Fitting a minibinder to a hydrophobic patch ringed by charges

A binder for this site has two kinds of chemistry to satisfy at once. The target, a VOC domain-containing protein from Pseudomonadota, exposes isoleucine and tryptophan on its strands, with acidic side chains beside them and basic ones on nearby loops. Covering nonpolar surface is usually favorable, but stripping water from a neighboring charge is costly unless that charge finds a partner. Every structure and binding outcome described here is a computational prediction, not a measurement.

Target sequence: MKRLHIHMSVEDLSRSIGFYSALFASQPTMVKSDYAKWMLEDPRVNFAISTRGREPGLDHLGIQVETGDELQEVYARLRQAGGDIIEQGQTTCCYARSEKSWIDDPAGIAWETFRTTGESTDYGDGSGENGARVAHEKPAEKPSACCAPQAAPKQSSACC

Starting minibinder, 90 residues: HSREDLVDEALEHFRRDYPPRNARALTRVFLRKAERYARRRGRRKEDLSREEVERLGADLAYRYLSGEQARLALDAGEFFAERFEELRHH

The predicted pose of the binder on its target:
């Protein structure tokens, strides 16, 4: 069974946690210093917020699947529609490991199709050695924000 | 030069370093983002400054966070920053 994923980039995590907890009538399933997630059953949504994005607002959407077969099923449908799928394989982001791909929809919104395969103690952006991130992130300090994407320090967005 | 011509040029540039399917897909995504960015400002993607083009690459790389796809996005920004400058001949 598949679940809708939404990732919002926010400026103030605590304030945003307060808002979304009220909206969903539920505490987050996971809270970290820069990230919170609600794994909801009604609505059936994986809703995440983070402070790592470059701009506040909708960072990306996604489809979370349970199996590799479901993952390949979605890939097949997107290829039939002529989509440009960027497969990332196994990767770590958002305190999770996952197998995933990306595609932009016609409106330019990024969609992640992913299967979560494990948890991580690190956000996974390459700066997470205890540092703030990122990427790049964090021009907010930095050696360089160069762990991966250079120019974009706060880039939590590639995750689920 | 059409988008597909530019994609073919980028693939030739990237073919040793990146899997061809991902390089093609990411290059198309990059070019569509550049076209959209420019169009919203009344411009063509070829008229974007080097800084703007490299920033678009960095923004796209941020989506992938790290690894091969992030590096490819940065490399696409650098490649097209130079290529668009060439297309603006004087």
């Amino acid at each position: 069974m598949k679940r809708l994923h939404i990732h919002m980039s926010v400026e103030d995590l605590s304030r945003s946690i307060g808002f979304y907890s009220a909206l969903f009538a539920s505490q987050p399933t996971m809270v970290k210093s820069d990230y919170a997630k609600w794994m909801l059953e009604d609505p059936r949504v994986n809703f995440a917020i983070s402070t790592r994005g470059r701009e506040p607002g909708l960072d990306h959407l996604g489809i979370q699947v349970e199996t590799g077969d479901e993952l390949q099923e979605v890939y097949a449908r997107l290829r039939q529609a002529g989509g440009d799928i960027i497969e990332q394989g196994q990767t770590t982001c958002c305190y999770a490991r996952s197998e995933k791909s990306w595609i932009d929809d016609p409106a330019g919104i990024a969609w992640e199709t992913f299967r979560t395969t494990g948890e991580s103690t690190d956000y996974g952006d390459g700066s997470g050695e205890n540092g703030a991130r990122v990427a790049h992130e964090k021009p907010a300090e930095k050696p360089s924000a160069c762990c991966a994407p250079q120019a974009a320090p706060k880039q939590s967005s590639a995750c689920c | 030069h059409s988008r597909e011509d530019l994609v073919d040029e980028a693939l030739e540039h990237f073919r040793r370093d990146y899997p061809p399917r991902n390089a093609r897909a990411l290059t198309r995504v990059f070019l569509r983002k550049a076209e959209r960015y420019a169009r919203r400002r009344g411009r063509r993607k070829e008229d974007l400054s080097r800084e703007e083009v490299e920033r678009l690459g960095a923004d796209l790389a941020y989506r992938y966070l790290s690894g091969e796809q992030a590096r490819l996005a940065l490399d696409a920004g650098e490649f097209f920053a130079e290529r668009f400058e060439e297309l603006r001949h004087h």

At the start, the binder's second helix lays L26 and V29 against target I86, while its R21, R28, R32 and K33 pair with target acids. From the third helix, binder R63 and Y64 reach target W102. Swaps always refer to the binder, and each variant is made from, and compared with, the best design so far.

L65G/R71E ranks better. Binder L65, in a loop, had rested on target C93 and G124. Glycine makes no lasting contact, and neither does the old or new residue at 71 in the fourth helix. The binder shifts and its K33 loses a salt bridge to target D104, so the contacts do not explain the gain. Both swaps are kept.

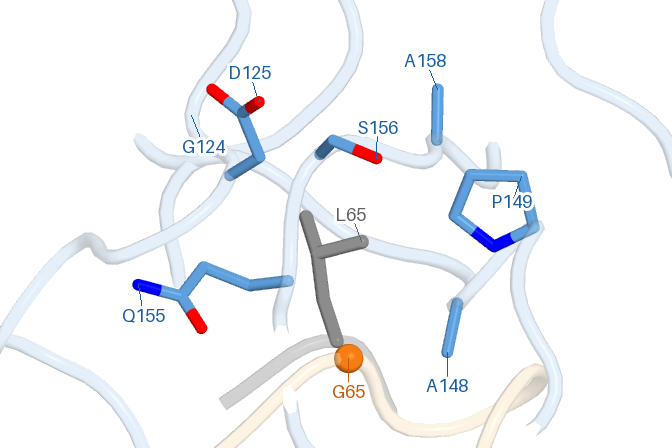
L65G near target G124 and D125, with the old side chain gray, the new residue orange and target residues blue. The close-ups each come from a single predicted structure, whose polar contacts are dashed; the discussion ignores those that don't recur across predictions.

With R28H/R36Y, predicted affinity falls sharply. In the second helix, H28 still touches target D84 but loses the salt bridge. Y36 lies against target A107 without arginine's hydrogen bonds to the backbone of P106 and A107. Either lost polar interaction could be responsible, and the pair is dropped.

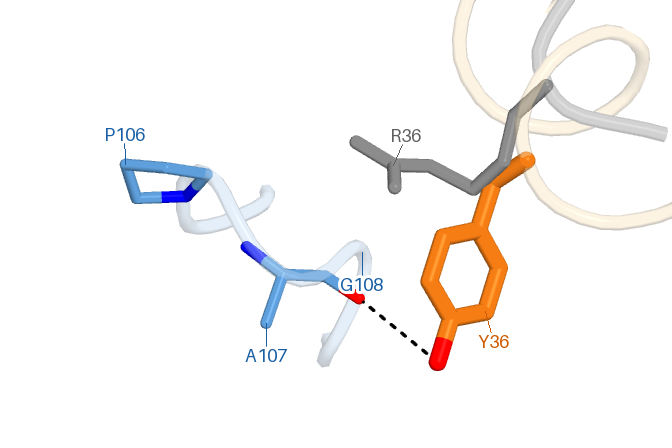
R36Y beside target P106, A107 and G108.

N22H/V29N ranks about the same and is not kept. Both second-helix positions are peripheral in this pose: N22 grazes target I86 and E87, and V29 grazes target D84 and D104. Histidine has no regular partner and N29 only brushes D104, so there may be little to gain or lose.

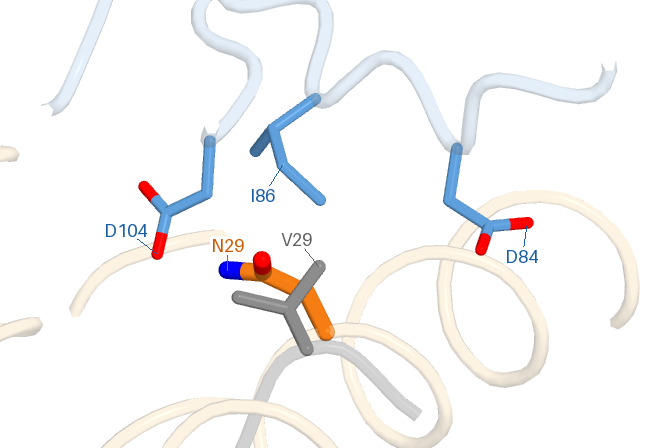
V29N among target D84, I86 and D104.

R55W/Y64F is predicted to stabilize the complex. In the third helix, R55 had put a positive charge near target R54, whereas tryptophan settles against target K138 and P139. F64 preserves tyrosine's contacts with target I86, Q88 and W102, including a backbone hydrogen bond to Q88. Trading repulsion for packing at 55 is a plausible explanation, though the swaps are not separated and the binder also moves. Both carry forward.

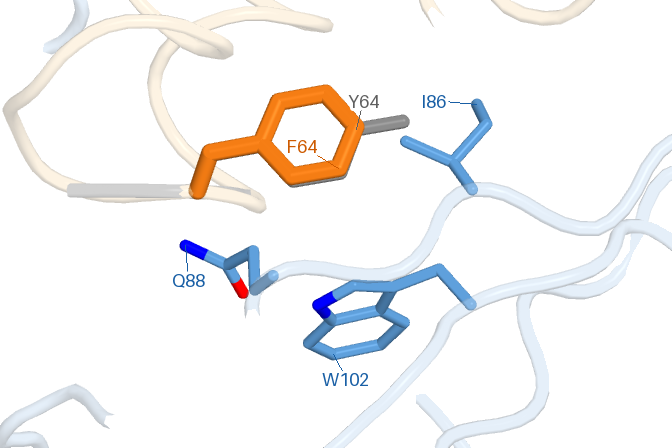
Y64F with target I86, Q88 and W102, the old binder overlaid on the new pose.

D59E/R63N is predicted to bind more weakly and is set aside. Glutamate at binder position 59, in the third helix, retains the salt bridge to target R54. Binder R63 had covered target W102 and paired with target D104, while the shorter asparagine only skims that area. Poorer coverage of the tryptophan may be the cost.

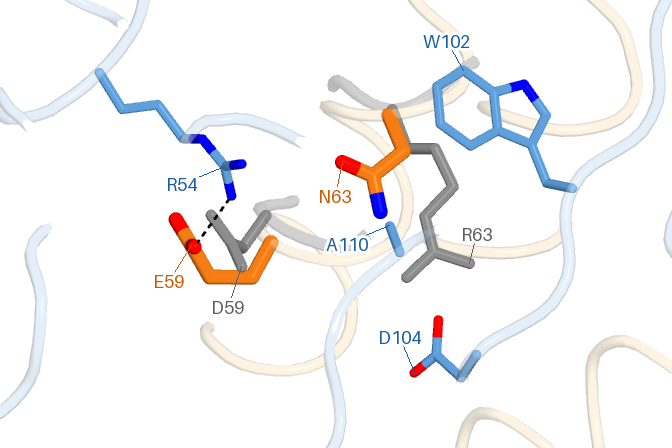
R63N and D59E with target R54, W102, D104 and A110.

Y62W/S66L ranks far worse and is discarded. Binder Y62 had leaned on target R54, but the larger tryptophan instead meets target D125, G126, G131 and V134. In the binder's loop, leucine at 66 keeps only the faint Q88 contact among serine's light touches on the target. The pose changes, separating binder V29 from target I86 and breaking the bridge from binder R63 to target D104. The new contacts apparently do not compensate.

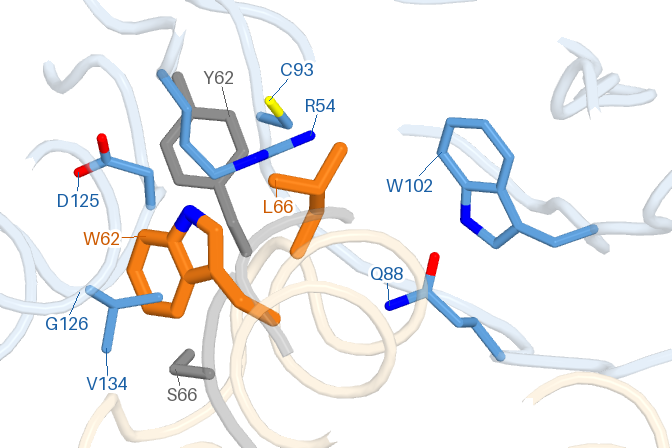
Y62W and S66L with target R54, Q88, D125, G126 and V134.

With R40I/G65Y, predicted affinity drops steeply. Isoleucine at 40, in the second helix, loses a slight contact with target A107. Tyrosine at 65 just reaches target I86, where glycine had grazed target D125 and G131. Binder V29 again leaves I86, and binder R63 loses its salt bridge. The loop may favor glycine's small size or flexibility, which would also fit L65G. Neither swap stays.

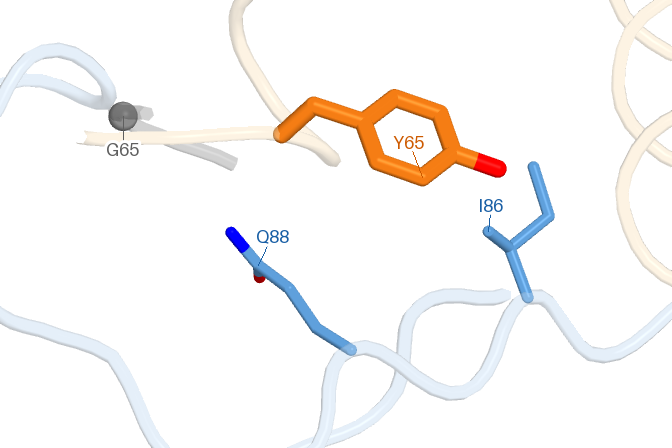
G65Y near target I86 and Q88, the old binder overlaid on the new pose.

L26W/R40W ranks far worse and is dropped. Binder L26 had sat against target I86, with R40 at the edge of target A107. The variant cannot be placed reliably on the target, so there are no new contacts to read. Crowding around I86 is only a guess.

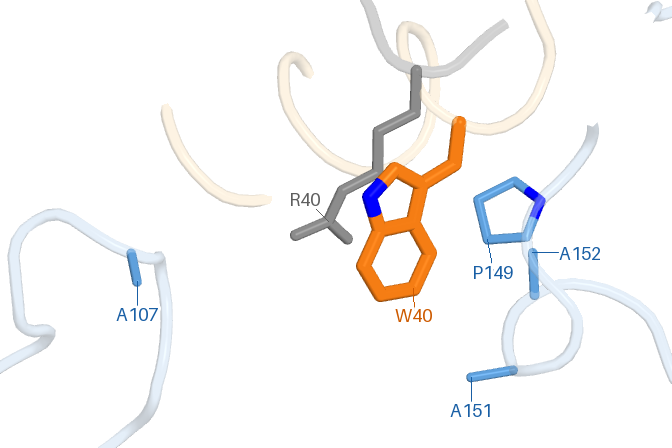
R40W with target A107, P149, A151 and A152.

With R63I/Q69L, predicted affinity rises. Binder I63 gives up arginine's salt bridge to target D104 but stays on W102 and adds A110, while binder R32 takes over the pairing with D104. In the fourth helix, L69 trades glutamine's hydrogen bond to the target E87 backbone for contact with I86, and still touches Q88. Together the swaps appear to give the nonpolar strand surface a better-matched cover without stranding the acid. Both are kept.

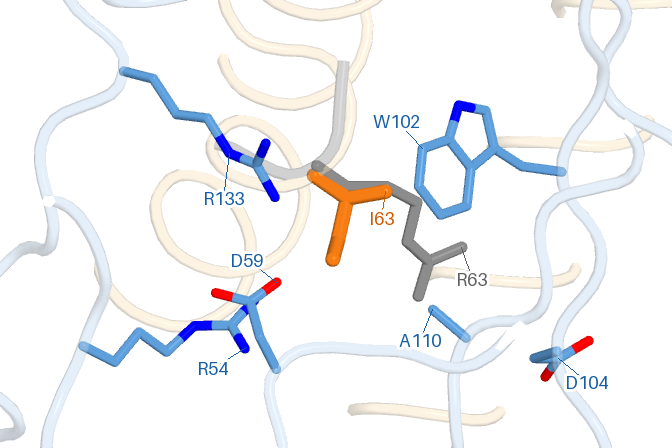
R63I with target W102, D104 and A110.

R21V/R36T is predicted to destabilize the complex greatly. Binder R21 had paired with target E87, despite the like charge of target R79 nearby, and binder R36 had lain along target A107 and G108. Neither short replacement holds a contact, which suggests that they lack the reach. The arginines stay.

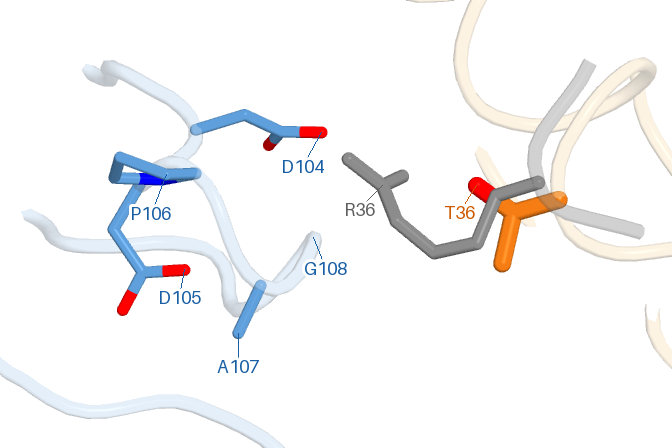
R36T beside the target stretch from D104 to G108.

V29I/I63R ranks worse and is not adopted. Binder I29 keeps valine's contact with target I86 but loses D104. Arginine at 63 regains its bridge to target D104 and loses A110, while binder R32 lets go of that acid. The bridge thus seems merely to change hands at the expense of packing, although V29I may share the blame.

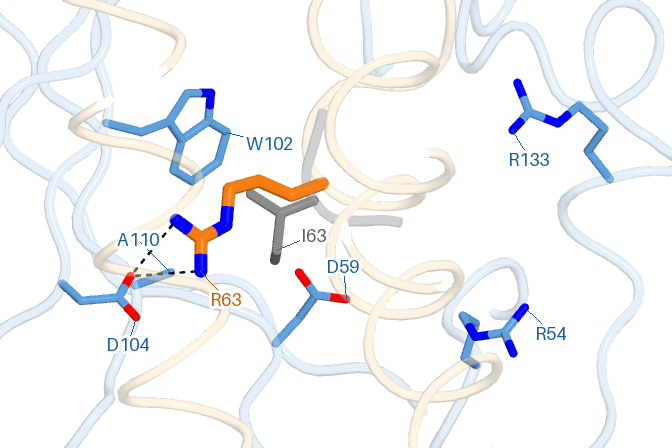
I63R with target W102, D104 and A110.

A25S/F64E ranks far worse, and neither swap is kept. Binder A25, in the second helix, had rested on target D84, and binder F64 had covered target I86 and W102. No dependable arrangement of the complex emerges, so the new contacts are unknown. Replacing an aromatic ring with a charge on that nonpolar surface is a likely cause, but the serine cannot be ruled out.

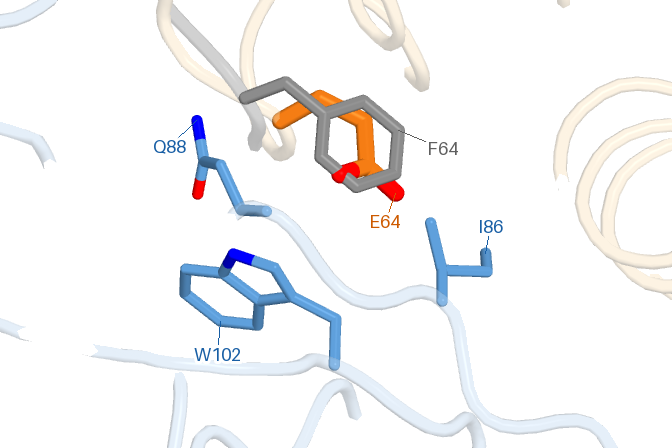
F64E with target I86, Q88 and W102, the variant overlaid on the earlier design's pose.

R50A/W55R is predicted to bind much more weakly and is discarded. Binder position 50, in the third helix, has no persistent contact before or after. At 55, tryptophan had packed against target H136, K138 and P139 and hydrogen-bonded to the H136 backbone. Arginine loses all of this and sits near the positive target R54, making it the likelier cause.

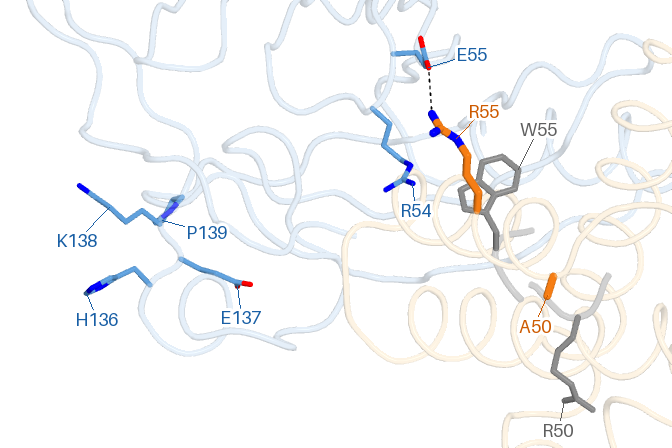
W55R and R50A with target R54, H136, K138 and P139.

With W55R/F64Y, predicted affinity falls a long way, and the pair is rejected. Binder R55 again exchanges tryptophan's loop contacts for a like charge at target R54. Binder Y64 keeps target W102 and the backbone hydrogen bond to Q88, but loses I86. Two large losses sharing W55R point toward position 55, though that swap is never made alone.

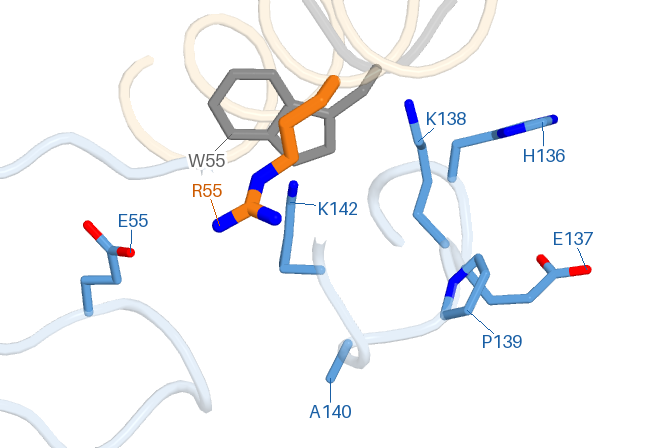
W55R beside target H136, E137, K138 and P139.

L26I/R36S ranks far worse and is left behind. Binder I26 still meets target I86, as leucine did, but serine at 36 no longer reaches target A107 or G108. Binder N22 also loses its hydrogen bond to the target E87 backbone. Tyrosine, threonine and serine at 36 all accompany large losses, so arginine's combination of length and charge may matter, although each comes with a second swap.

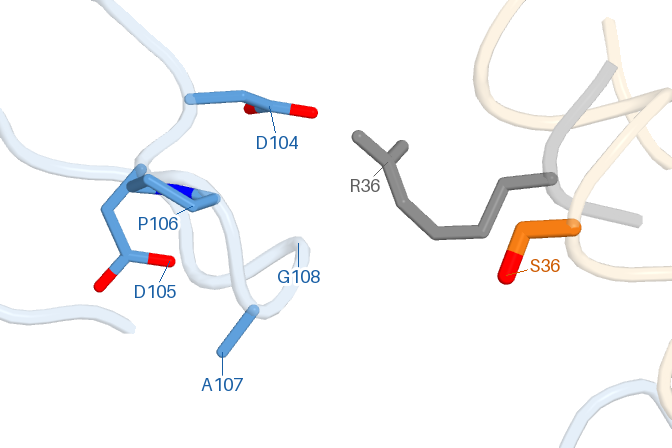
R36S with target D104, P106, A107 and G108.

The best design overall carries R55W/R63I/Y64F/L65G/Q69L/R71E. It ranks far better than the start, and its interface is predicted with confidence.

Final sequence: HSREDLVDEALEHFRRDYPPRNARALTRVFLRKAERYARRRGRRKEDLSREEVEWLGADLAYIFGSGELAELALDAGEFFAERFEELRHH

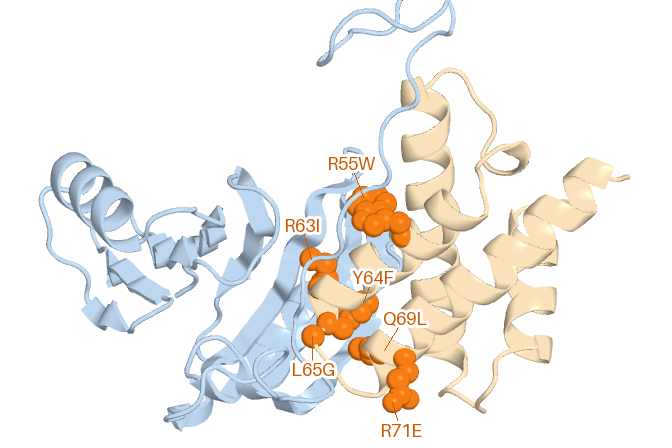
The whole final complex, with the target pale blue, the binder pale orange and the side chains that differ from the start as orange spheres.

Against this target, the predictions favor a nonpolar center: binder L26, V29, F64 and L69 on target I86, with binder I63 and F64 on target W102. Beside it, they favor tryptophan at 55 against the target loop from H136 to P139, and an acid at 59 and tyrosine at 62 next to target R54. Along the rim, binder arginines at 21, 28 and 32 pair with target E87, D84 and D104, and another at 36 reaches target A107 and G108. The changes to avoid appear to be a positive charge at 55, a negative charge at 64, a polar side chain at 63, added bulk at 26, 62 or 65, and loss of the rim arginines. Because every swap comes in a pair, each of these single-position preferences remains an inference.